Q: What is the target, and where does the binder sit?

A: It is a putative endonuclease from Flavobacteriales, possibly just one domain. The site is a helix and its flanking loops, with exposed hydrophobic side chains among charged ones.

Q: The target sequence is: MKNYYVYIIKCSDKSYYVGITNNIERRIFEHQEGIDPYSYTFKRRPIELMFKKEFINVDQAIQFEKQLKGWSRKKKEAIINNQWDKLSELSKNNQDSSTGSE

The starting 77-residue minibinder is: NSEEEKRRYYALLRRYVRAIIRLRRELKRRGLSPEEIMRRLREKLEEILKEIERKIDNPEYVKEGKELLRELVRKFQ

Predicted structure:
């Protein structure tokens, strides 16, 4: 059974990168070792895996990746800290001065 | 066991990736032409690909490692 992962890595400039893969260990290795000089993370190494979520259904993984990419920094930090319940509160406060732009 | 095999594979792969990158960096520092650099990198790659076949029992890791290393060298062209 092929599994998919949606993940967040923290870059050296403290930005977050969201990705999707069917081989999380290989993908993290590639980010860390700088296999692709054109990737967003190449110039922002070292990187740290902050979050991963496993999916059996690829469409659900793609949907979650798209949602996650659109989330503010505070929302990303909430799921990194396993505080899913704070997502509703953070959505109600979209107009406050906090910025989670990547 | 499977987890130990995976750790061994990635440790070995890391050593090979870094060896290729270091070799390229050194050849550039010495002022070799791009053509000569690629010739030397392809030679090193061939040695490493043979080593992977000898050292890694899992055929999927052999295939994955070879693909990754070939792509690494190709990106230097």
């Amino acid at each position: 059974m092929k599994n998919y992962y949606v993940y967040i890595i923290k870059c050296s400039d403290k930005s977050y990168y969201v990705g999707i893969t069917n081989n999380i260990e290989r993908r993290i290795f590639e980010h860390q070792e700088g296999i692709d000089p054109y990737s967003y993370t190449f110039k922002r190494r070292p990187i740290e895996l902050m979050f991963k979520k496993e999916f059996i259904n690829v469409d659900q993984a793609i949907q979650f990746e798209k949602q996650l990419k659109g989330w503010s920094r505070k929302k990303k930090e909430a799921i990194i800290n396993n505080q899913w319940d704070k997502l509703s509160e953070l959505s109600k406060n979209n107009q406050d001065s906090s910025t989670g732009s990547e | 066991n499977s987890e130990e095999e995976k750790r061994r594979y990635y440790a070995l792969l890391r050593r090979y990736v870094r060896a290729i990158i270091r070799l390229r960096r050194e050849l550039k520092r010495r002022g070799l032409s791009p053509e000569e650099i690629m010739r030397r990198l392809r030679e090193k790659l061939e040695e490493i690909l043979k080593e992977i076949e000898r050292k890694i029992d899992n055929p999927e890791y052999v295939k994955e490692g070879k693909e990754l290393l070939r792509e690494l060298v190709r990106k230097f062209q």

How do they meet?

A: The binder's first and third helices cover the target's Phe29 and Ile35, with Glu25, Arg26 and Glu33 around them. All structures and outcomes here are computer predictions, with no binding measured. Each round is compared with the template, the best design so far.

Q: Does tyrosine 10 to glutamine improve recognition of the target?

A: No, predicted recognition worsens greatly. Tyr10 lies against target Glu25, Arg26 and Phe29 and hydrogen-bonds to Arg26's backbone. Glutamine yields no reliable pose, suggesting that the broad aromatic ring is an anchor.

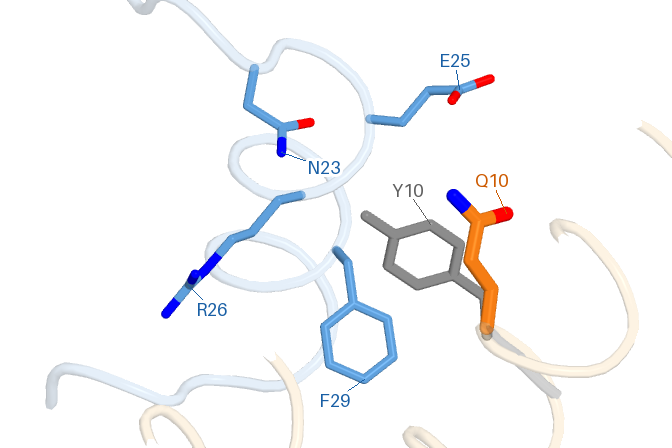
Tyrosine 10 to glutamine, overlaid on the template's pose near target Glu25, Arg26 and Phe29, with the old side chain gray, the new orange and target residues blue. These views use one predicted model apiece and draw its polar contacts as dashes; the description keeps to bonds found in a majority of the models.

Q: Are glutamate 60 to aspartate and leucine 68 to isoleucine, together, neutral for binding?

A: No, they are predicted to be highly beneficial, and this becomes the template. Position 60 makes no lasting contact either way. Ile68 keeps leucine's contacts with target Phe29 and Ile35 and adds Arg26. Binder Glu67 also gains a salt bridge to Arg26, and Glu71 meets target Ile35. The third helix may sit better, though neither mutation is tried alone.

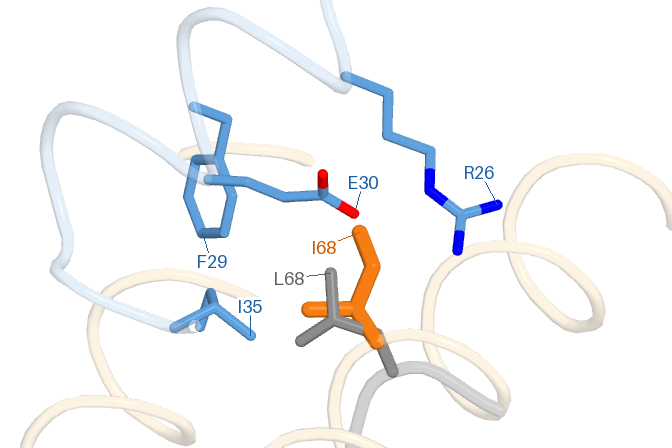
Leucine 68 to isoleucine beside target Arg26, Phe29 and Ile35.

Q: After valine 17 to isoleucine with glutamate 64 to aspartate, does binding go down?

A: Yes, predicted binding drops sharply. Ile17 adds target Glu33 to valine's partners, Phe29 and Ile35. The shorter Asp64 forms a salt bridge with target Arg26 but loses glutamate's hydrogen bond to Asn23. Binder Tyr10, Ile68 and Glu71 each lose a contact too, so either mutation may disturb the fit.

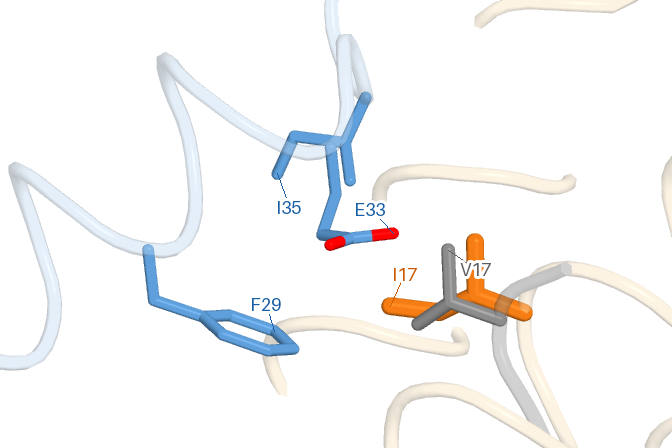
Valine 17 to isoleucine among target Phe29, Glu33 and Ile35.

Q: True or false: glutamate 67 to glutamine with isoleucine 68 to valine strengthens binding.

A: False; modelled binding gets weaker. At 67, a neutral hydrogen bond replaces the salt bridge to target Arg26. The smaller Val68 no longer reaches target Phe29, and binder Glu71 leaves Ile35. Lost charge, lost bulk or both could be responsible.

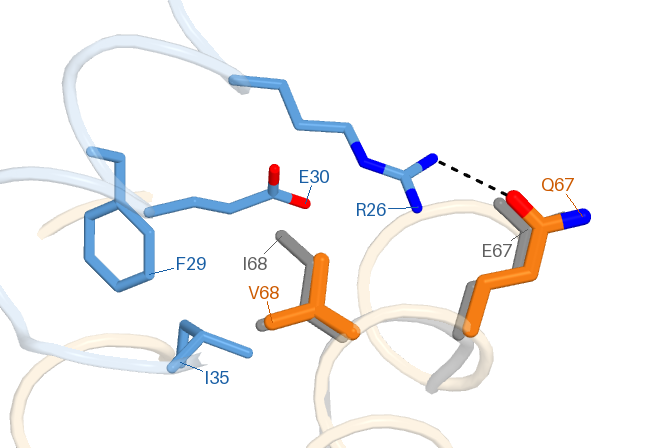
Glutamate 67 to glutamine and isoleucine 68 to valine near target Arg26, Phe29 and Ile35.

Q: If the binder carried lysine 6 to arginine and glutamate 64 to leucine, would it bind more strongly?

A: No, it is expected to weaken greatly. Arg6 preserves lysine's salt bridge with target Glu25. Leu64 still touches target Arg26 but cannot hydrogen-bond to Asn23, making it the likelier cause, though the pairing leaves that open.

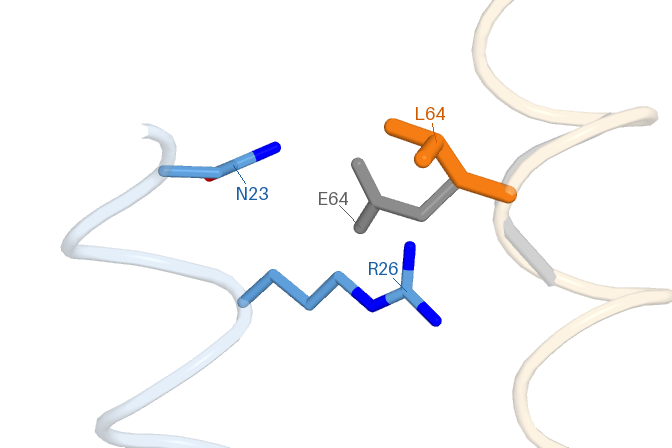
Glutamate 64 to leucine beside target Asn23 and Arg26.

Q: Does glutamate 64 to arginine improve recognition?

A: No, computed recognition is far worse. Glutamate's contacts with target Asn23 and Arg26 give way to an uncertain pose. A positive charge beside Arg26 probably repels it, and the aspartate and leucine variants also suggest that glutamate's reach and polar tip matter.

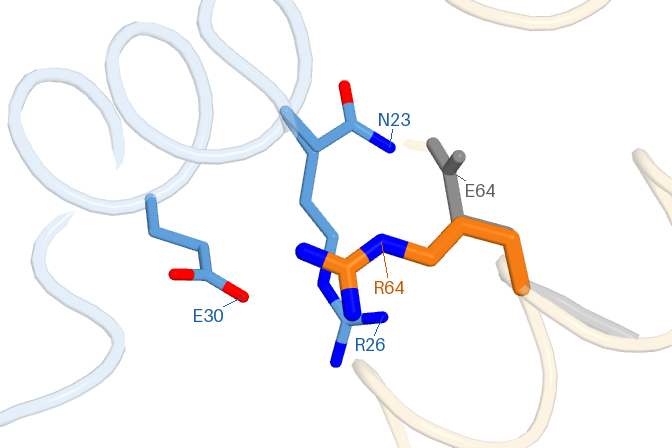
Glutamate 64 to arginine, overlaid on the template's pose near target Asn23, Arg26 and Glu30.

Q: Is leucine 72 to phenylalanine a neutral change?

A: No, it is predicted to be detrimental. Both side chains rest on target Ile35, but with phenylalanine, neighboring Glu71 loses its own contact there. The larger ring may shift the third helix.

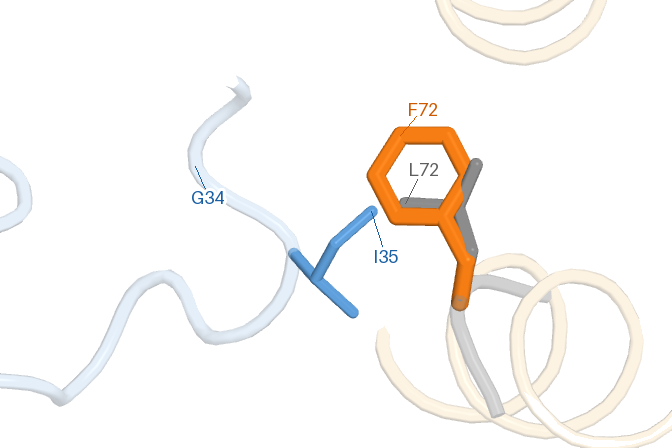
Leucine 72 to phenylalanine beside target Gly34 and Ile35.

Q: Does binding fall after leucine 13 to tryptophan with leucine 72 to valine?

A: Yes, steeply, in the model. Position 13 still meets target Phe29 and position 72 still meets Ile35, but binder Val17 and Ile68 both lose Ile35. Enlarging one side chain while shrinking another plausibly distorts the hydrophobic cluster.

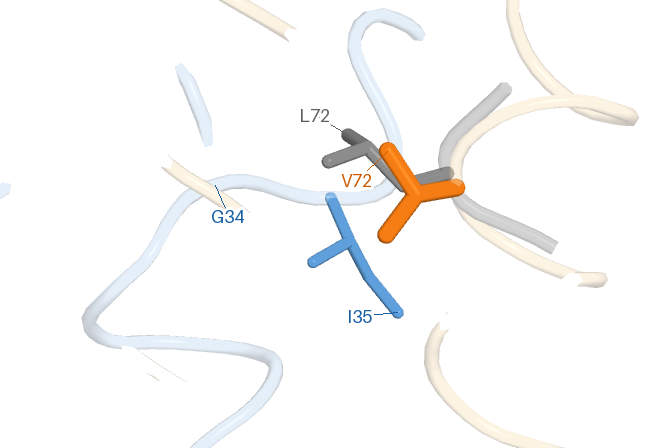
Leucine 72 to valine beside target Gly34 and Ile35.

Q: True or false: glutamate 64 to arginine with glutamate 67 to aspartate strengthens binding.

A: False; predicted binding is much weaker. Both glutamates meet target Arg26 in the template, whereas this variant has no dependable pose. Arg64 does comparable harm alone, so little can be said about Asp67.

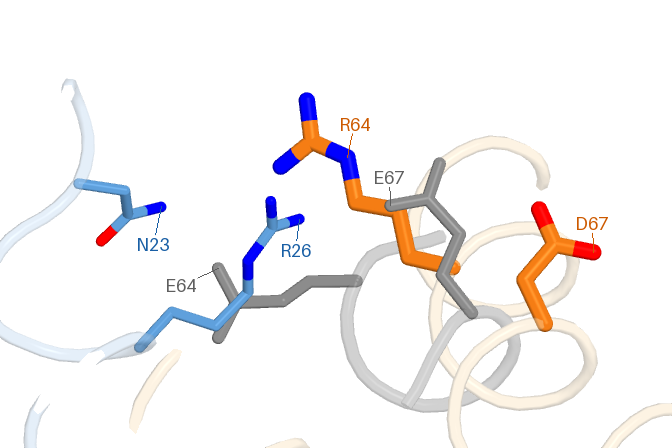
Glutamate 64 to arginine and glutamate 67 to aspartate near target Asn23 and Arg26.

Q: Would tyrosine 10 to arginine with isoleucine 68 to phenylalanine make binding stronger?

A: No, it is expected to be far weaker. Tyr10 and Ile68 both engage target Arg26 and Phe29, and the model cannot place the variant with confidence. Losing tyrosine's ring may suffice, as with glutamine, though Phe68 could also crowd the site.

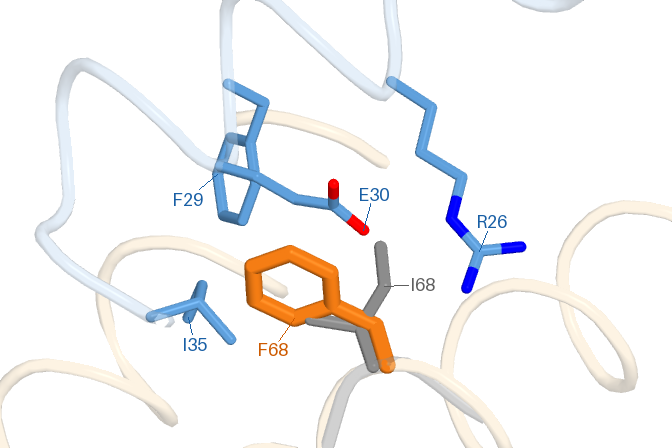
Isoleucine 68 to phenylalanine, overlaid on the template's pose near target Arg26, Phe29 and Ile35.

Q: Does isoleucine 21 to glutamine improve recognition?

A: Yes, predicted recognition improves, and this becomes the template. Ile21, on the first helix, only grazes target Glu33, whereas Gln21 hydrogen-bonds to its backbone. Binder Lys75 also gains contact with target Tyr38. An amide seems to suit this edge better than a hydrocarbon.

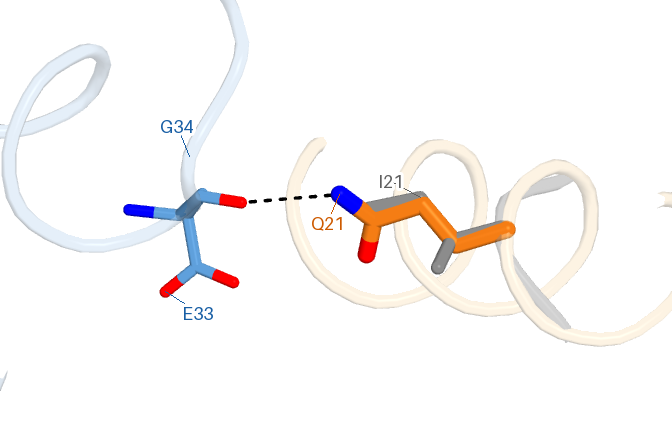
Isoleucine 21 to glutamine beside target Glu33 and Gly34.

Q: Is arginine 15 to isoleucine neutral?

A: Yes, roughly neutral in the prediction, so the template stays. Although on the first helix, neither side chain keeps contact with the target.

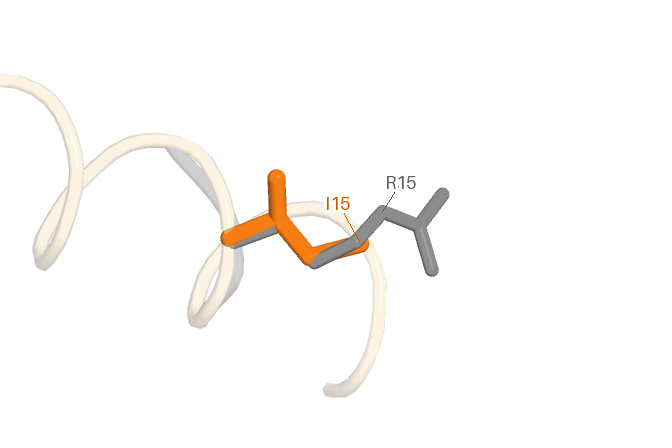
Arginine 15 to isoleucine, with no target residue close enough to draw.

Q: After arginine 18 to glutamine, does binding go down?

A: No, computed binding stays about level, and the template keeps Arg18. Its salt bridge with target Glu33 dwindles to a faint contact, and binder Lys75 loses Tyr38. The bridge may be dispensable because binder Arg14 also pairs with Glu33.

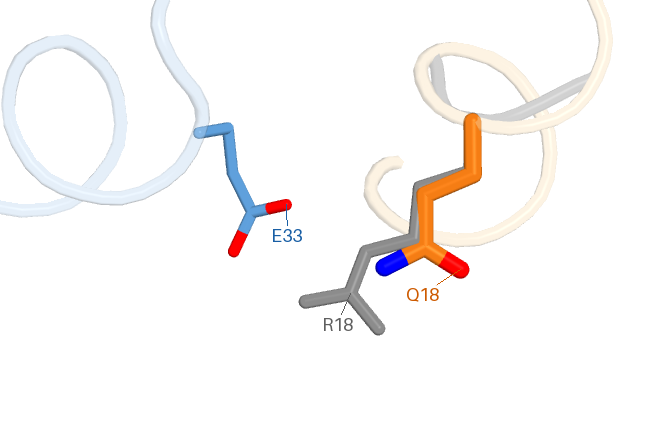
Arginine 18 to glutamine beside target Glu33.

Q: True or false: arginine 24 to histidine with glutamate 71 to threonine strengthens binding.

A: True, modelled binding improves, and both enter the template. Position 24 has no stable target contact before or after, and Thr71 touches target Ile35 as glutamate does. A small, uncharged side chain may suit that hydrophobic neighbor, but the contacts neither explain the gain nor assign it.

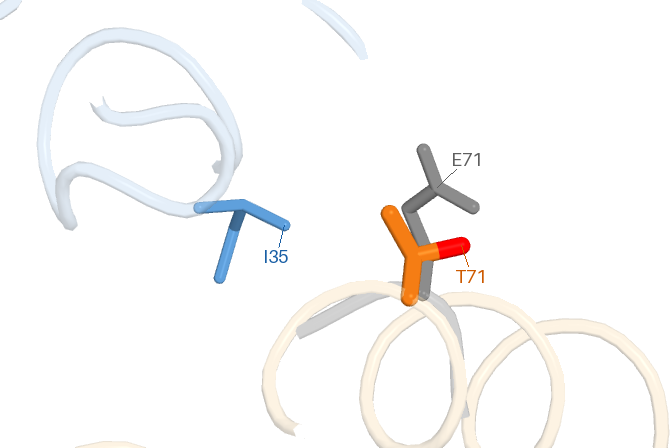
Glutamate 71 to threonine beside target Ile35.

Q: If the binder carried leucine 13 to glutamine and arginine 14 to histidine, would it bind more strongly?

A: No, predicted binding would weaken greatly. Leu13 and Arg14 both cover target Phe29, and Arg14 forms a salt bridge with Glu33. No trustworthy pose remains, perhaps because glutamine is too polar, histidine too short and mostly uncharged, or both.

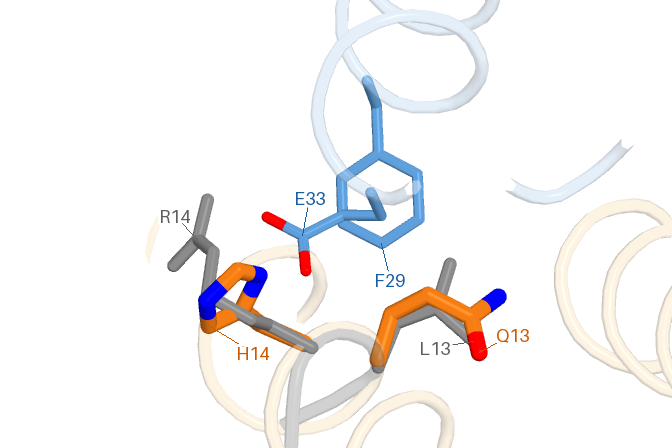
Leucine 13 to glutamine and arginine 14 to histidine, overlaid on the template's pose near target Phe29 and Glu33.

Q: Does the binder's serine 33 to proline improve recognition?

A: No, predicted recognition is much worse. Neither residue holds a target contact from this loop, so the contacts offer no explanation. Proline's rigid backbone might alter how the helices are arranged.

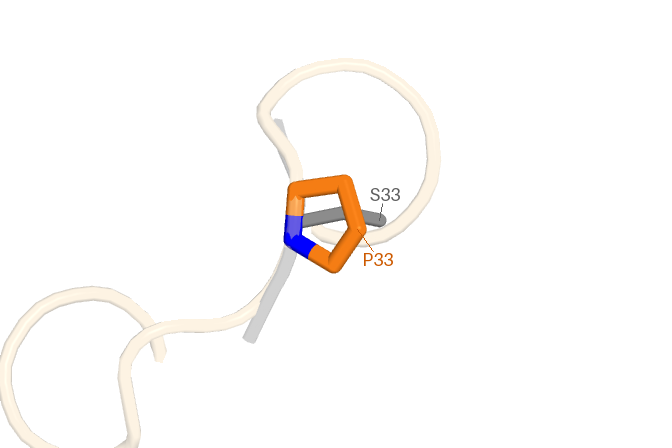
Binder serine 33 to proline, with no target residue close enough to draw.

Q: Which design comes out best?

A: The template from round 14, predicted to bind far better than the start, with a confidently modelled interface. It carries Gln21, His24, Asp60, Ile68 and Thr71.

Its sequence is: NSEEEKRRYYALLRRYVRAIQRLHRELKRRGLSPEEIMRRLREKLEEILKEIERKIDNPDYVKEGKEILRTLVRKFQ

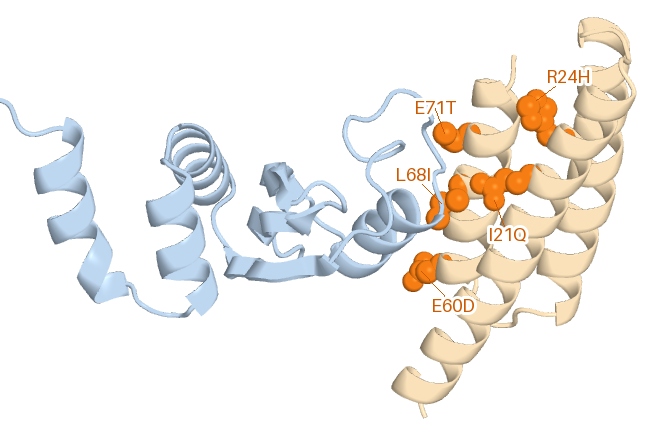
The final complex, with the target pale blue, the binder pale orange and side chains that differ from the start as orange spheres.

Q: What does this target want from a binder?

A: The predictions favor a closely fitted hydrophobic patch over target Phe29 and Ile35: aromatic Tyr10 with medium-sized aliphatic Leu13, Val17, Ile68 and Leu72, and Thr71 at its edge.

Around it, they favor complementary polar groups. Binder Glu64 reaches target Asn23 and joins Glu67 at Arg26, while Lys6 pairs with target Glu25, Arg14 with Glu33 and Lys75 with Asp36. Gln21 supplies a hydrogen bond to the target's Glu33 backbone. Binder positions 15 and 18 tolerate the replacements tried.

They disfavor losing the ring at binder position 10, a positive charge at 64, a bulky ring at 72 and proline at 33. Resizing other residues in the patch or making them polar also looks risky, though that evidence comes from paired mutations.